The binder covers a patch of strands and loops on a YugN-like family protein from Paenibacillus, a surface rich in aromatic side chains with charged ones scattered among them. All structures and binding effects here are computed and would still need testing at the bench.

Target sequence: MIIENSGLNGLQSDLAHLDDSAEQLGFVRWQWEYYRATYDLKLEDQATQSEYFVRVSTRAVEGKLENPHAVLVIEHVYIGKATFPHGLEYESPIPQPIMSVANQRLEQLKQLLA

Starting minibinder, 71 residues: QSVYDLSDEEFIELAKKYFKKEFLIDDEEVEEIFKKFLEMGEENMSDFERRMWRNMKKLAQEYLDYYEAHQ

## Design 1

Computed against the starting sequence, our first baseline, F23→V + M52→Q + Y66→N is negative for binding. All three substitutions reduce the binder's hydrophobic surface, but neither sequence docks convincingly, so contacts cannot explain the result.

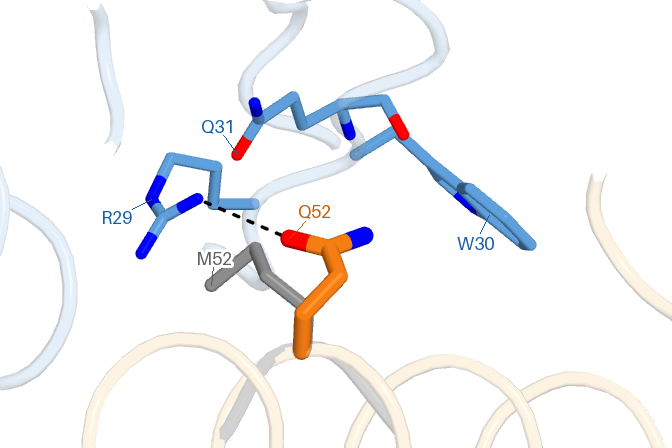
M52→Q near target R29, W30 and Q31, with the old binder laid onto the new pose (old side chain gray, new orange, target blue). Here and below, any dashes link polar atoms that lie close in one sampled model; some don't hold up in repeat predictions, and the text doesn't count them.

## Design 2

In the Y18→F + F23→Y + Y66→W variant, predicted recognition of the target is better, and a credible binding mode appears. Y23, in binder helix 1, lies against target W32, T38 and R55, while F18 in the same helix and W66 in helix 3 both meet target F84. Tyrosine plausibly suits a site that is part aromatic and part polar, though the three substitutions share the credit. This becomes the baseline.

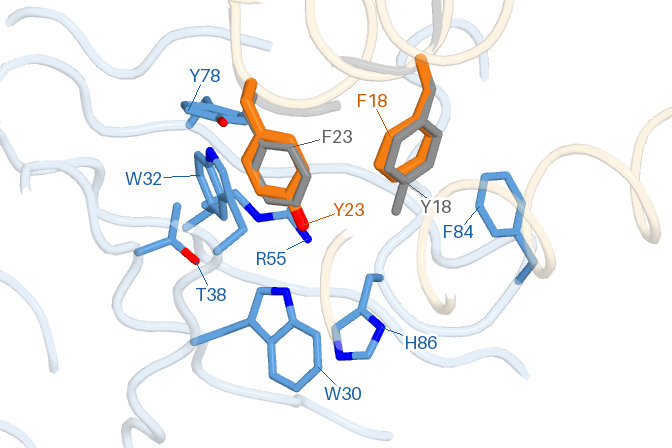
F23→Y and Y18→F among target residues including W32, T38, R55 and F84.

## Design 3

Should E22→D + E29→R + F48→I be made, recognition is expected to deteriorate sharply. In the baseline, binder E22 and E29 form salt bridges with target R55 and R36 respectively, and binder F48 rests against target Y34 and E66. Shortening one acid, reversing the other's charge and removing the ring could each explain why the variant has no reliable placement.

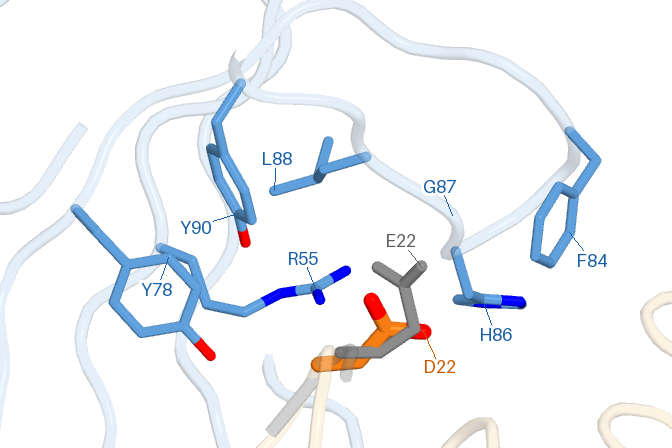
E22→D near target R55, Y78 and L88, with the variant laid onto the earlier pose.

## Design 4

Relative to the baseline, E22→F + Y23→Q + E62→Y computes as negative for binding. Docking becomes uncertain. The binder gives up the acid paired with target R55, the ring against target W32 and the helix 3 glutamate that hydrogen-bonds to target H86, and any of these might matter.

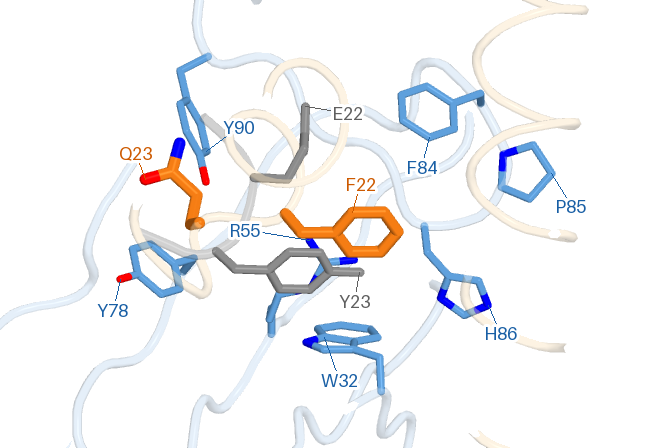
E22→F and Y23→Q near target W32, R55 and Y78.

## Design 5

With I25→V + M56→L + L59→A, modelled recognition is poorer. Binder I25 reaches from a loop to target W32 and R36, which the shorter valine only grazes. In helix 3, L56 still meets target W32, while A59 keeps target W30 but loses H86. The looser loop packing is a plausible cause, though it is not tested alone.

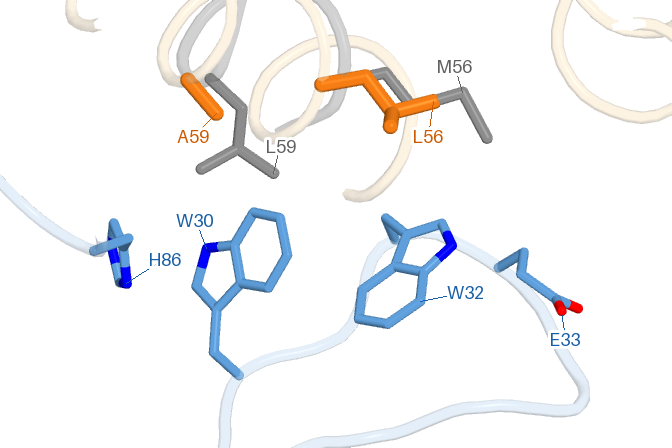
L59→A and M56→L near target W30, W32 and H86.

## Design 6

Make M52→I + N55→Q + K58→I, and recognition is predicted to decline. In the baseline's helix 3, M52 lies along target Q31, W32 and E33, N55 hydrogen-bonds to the target's Q31 backbone, and K58 skims target W30. The variant cannot be placed reliably, perhaps because a branched isoleucine fits that stretch less well than a flexible methionine.

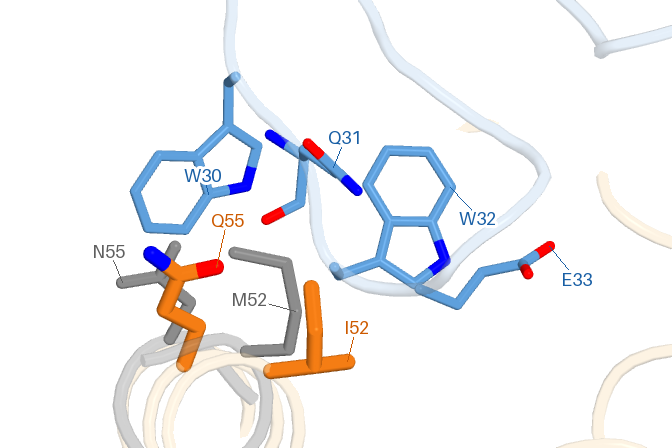
M52→I and N55→Q beside target W30, Q31, W32 and E33.

## Design 7

The computed effect of I33→V + R51→K + L59→A is positive for binding. V33 in helix 2 keeps contact with target E33, K51 loses the arginine's salt bridge to target E66, and A59 again keeps target W30 without H86. Binder Y23 gains target W30, while binder E62 lets go of target F84 and H86.

These contacts do not readily explain the gain, especially as L59→A and the new Y23 contact also appear in design 5. All three substitutions enter the baseline.

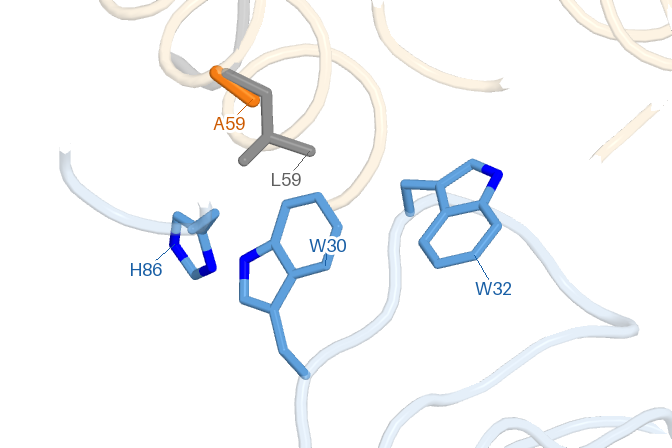
L59→A near target W30, W32 and H86.

## Design 8

In the K51→H + E62→W + W66→V variant, predicted recognition is much poorer, with no dependable binding mode. Binder K51 has no lasting partner, so suspicion falls on the added bulk beside target P85 and on the loss of the binder tryptophan that covers target F84.

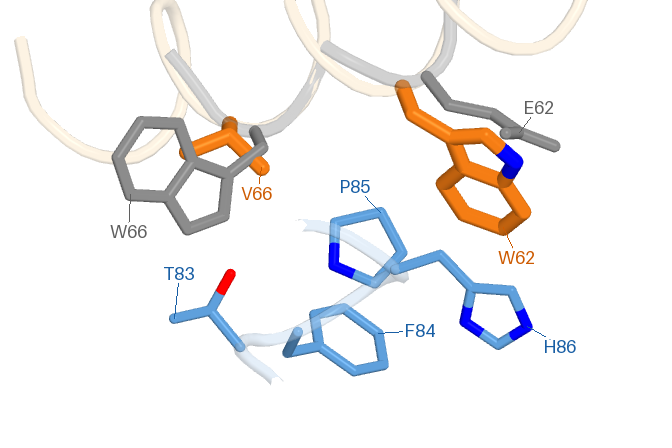
E62→W and W66→V near target T83, F84, P85 and H86.

## Design 9

Should V33→M + N55→D + E62→D be made, modelled recognition falls steeply. Binder M33 adds contact with target W32, and binder D62 stays against target P85. Binder D55 keeps target W30 but loses the hydrogen bond to the Q31 backbone. Farther away, binder E22, L24 and I25 lose contacts with target Y78, H76 and R36 respectively, suggesting that the cost is spread across the interface.

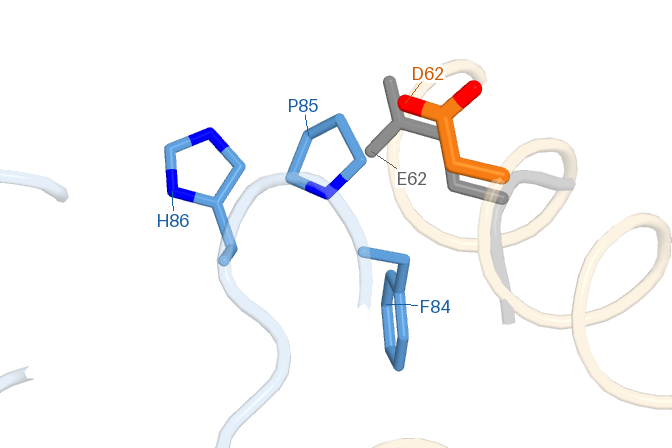
E62→D beside target F84, P85 and H86.

## Design 10

Against the baseline, F19→M + N55→Q + E62→W computes as strongly negative for binding. No convincing complex emerges. Likely contributors are the loss of binder F19's ring against target W32, a longer amide facing the target's Q31 backbone and, once more, tryptophan beside target P85.

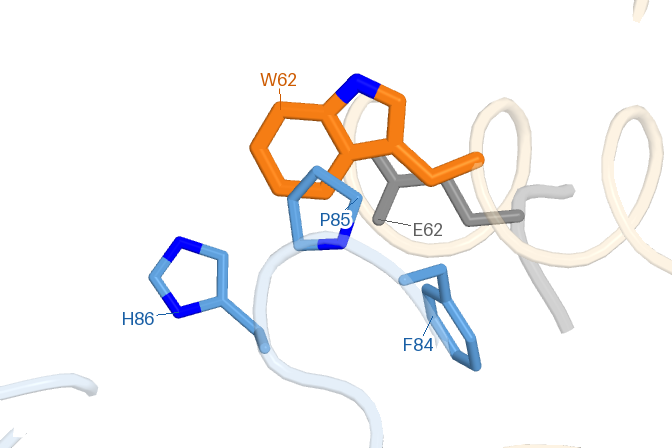
E62→W near target F84, P85 and H86.

## Design 11

In the E22→S + F48→Y + N55→D variant, predicted recognition is much better. Binder S22 gives up the salt bridge to target R55 but keeps the backbone hydrogen bond to it, and trades another from target Y78 to Y90. Its neighbour K21 now bonds backbone to backbone with target L88, so a small side chain may let the main chains fit together more closely.

Binder Y48 keeps a ring against target Y34 and E66 and adds hydrogen bonds to target Q31 and the L65 backbone, a natural use of its hydroxyl. Binder D55 only brushes target W30 and may be a passenger. None is tested alone, and all three join the baseline.

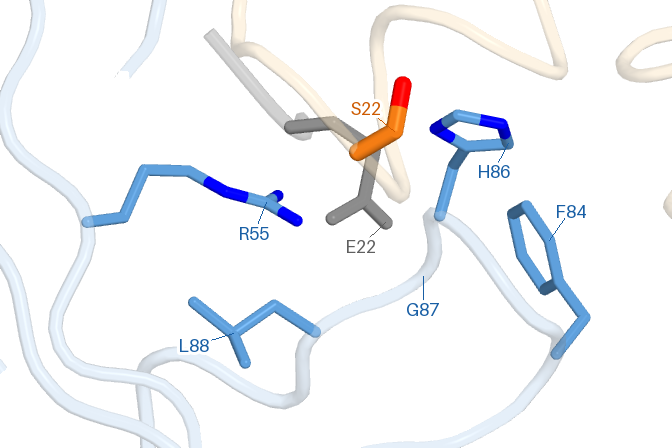
E22→S near target R55, F84, H86, G87 and L88.

## Design 12

Introduce F37→L + E49→S + E62→W, and recognition is expected to worsen greatly. The binder no longer docks reliably. Its F37 is marginal to the interface, but its E49 hydrogen-bonds to target Y34, which serine may be too short to reach. E62→W again accompanies a large loss, though always alongside other substitutions.

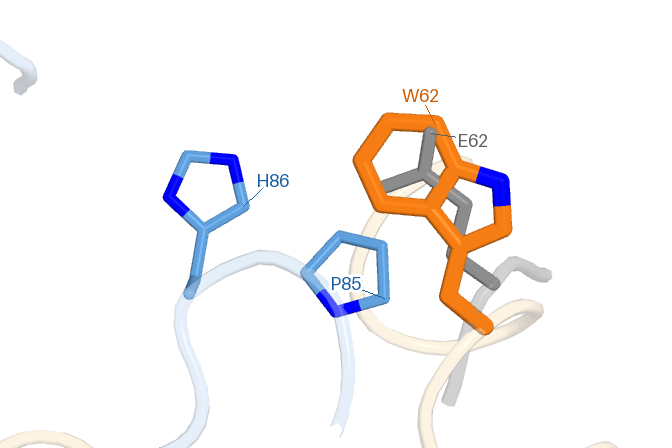
E62→W beside target P85 and H86.

## Design 13

Computed against the baseline, S22→A + L24→G + Y48→F is strongly negative for binding. Binder A22 loses the backbone hydrogen bond to target Y90, and glycine abandons the loop's packing against target Y78 and Y90. Binder F48 stays in place but, lacking the hydroxyl, cannot bond to target Q31 or L65. The backbone link to target L88 also goes, so several losses probably add up.

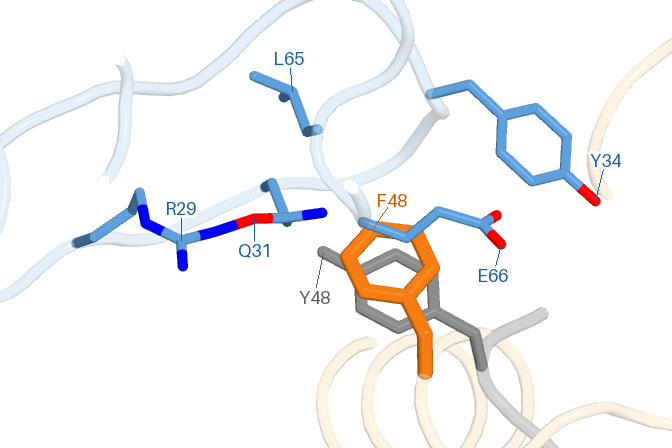
Y48→F near target Q31, Y34, L65 and E66.

## Design 14

With S22→I + S46→L + W66→L, modelled recognition is far poorer. Binder I22 reaches target W30 but loses the bond to target Y90, and binder Y23 shifts from target W30 and R55 toward R36 and S57, as if displaced by its larger neighbour. Binder L66 keeps target F84 but not T83, and loop residue L46 finds no steady partner.

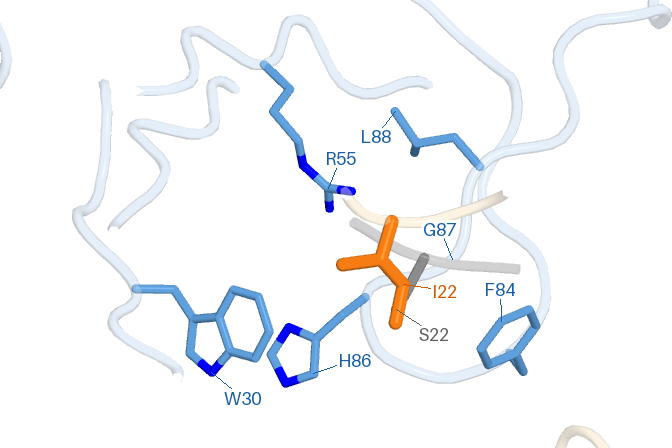
S22→I near target W30, R55, F84 and H86.

## Design 15

Should S22→F + E49→D + E62→V be made, predicted recognition deteriorates badly, and the binder's placement becomes uncertain. Phenylalanine may crowd the backbone contacts with target R55 and Y90. Aspartate shortens the reach toward target Y34, and valine changes the surface offered to target P85.

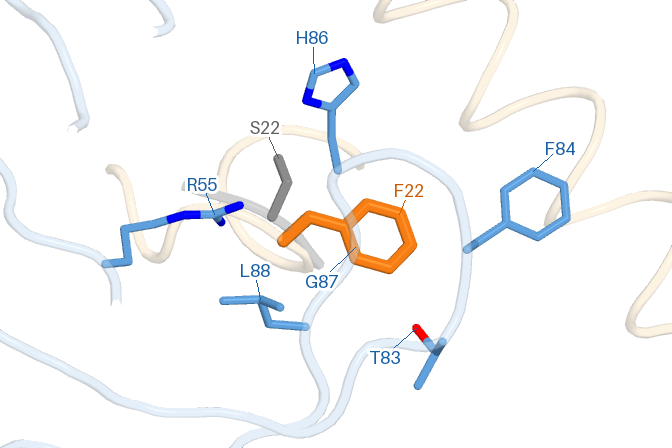
S22→F near target R55, F84, H86 and L88.

## Design 16

Compared with the baseline, L24→G + F34→V + A60→L is computed to be heavily negative for binding. Binder G24 loses target Y78 and Y90, V34 in helix 2 no longer reaches target W32, and binder L60 offers no lasting contact in return. Uncovering those aromatic rings probably hurts, and glycine may also loosen the loop.

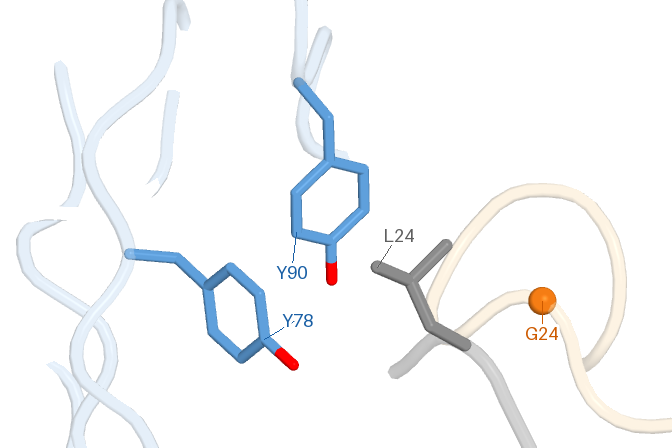
L24→G beside target Y78 and Y90.

## Design 17

In the S22→A + M56→L + Y63→F variant, predicted recognition is much poorer. Little changes locally: binder A22 keeps serine's contacts, L56 remains peripheral, and F63 still meets target F84. Yet binder K21 loses its backbone bond to target L88, and binder Y23 and I25 lose target W32 and R36 respectively. The same losses occur in designs 13 and 16, the latter with serine intact, so they may reflect a general shift in fit.

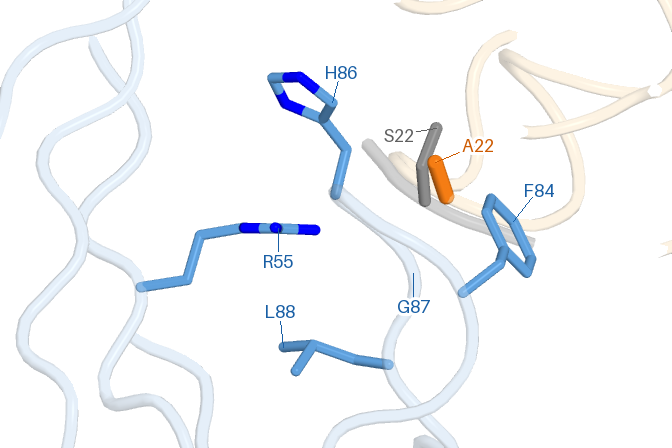
S22→A near target R55, F84, H86 and L88.

## What the target wants

Design 11 is the best overall, with predicted binding far better than the start. It carries Y18→F + E22→S + F23→Y + I33→V + F48→Y + R51→K + N55→D + L59→A + Y66→W.

Final sequence: QSVYDLSDEEFIELAKKFFKKSYLIDDEEVEEVFKKFLEMGEENMSDYERKMWRDMKKAAQEYLDWYEAHQ

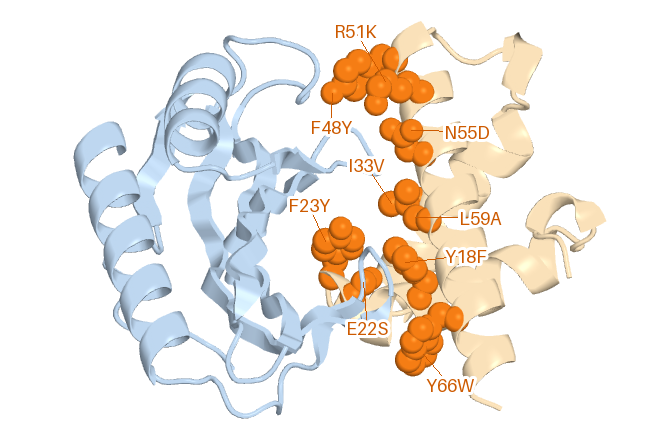
The final complex, with the target pale blue, the binder pale orange and side chains that differ from the start as orange spheres.

The predictions favor aromatic and hydrophobic cover for the target's rings. Binder F18, Y63 and W66 gather around target F84. Binder F19, Y23, I25, F34 and M52 surround target W32, and binder L24 covers target Y78 and Y90.

They also favor well-placed polar groups on the binder: a small serine at 22, where the main chain approaches target R55, L88 and Y90, a tyrosine at 48 bonding to target Q31 and L65, and glutamates at 29 and 49 for target R36 and Y34. The salt bridges to target R55 and E66 appear dispensable.

They argue against bulky residues at binder position 22, tryptophan at 62, glycine at 24 and trimming the side chains around target W32 and F84. Because every design changes several residues together, these preferences for single positions remain inferences.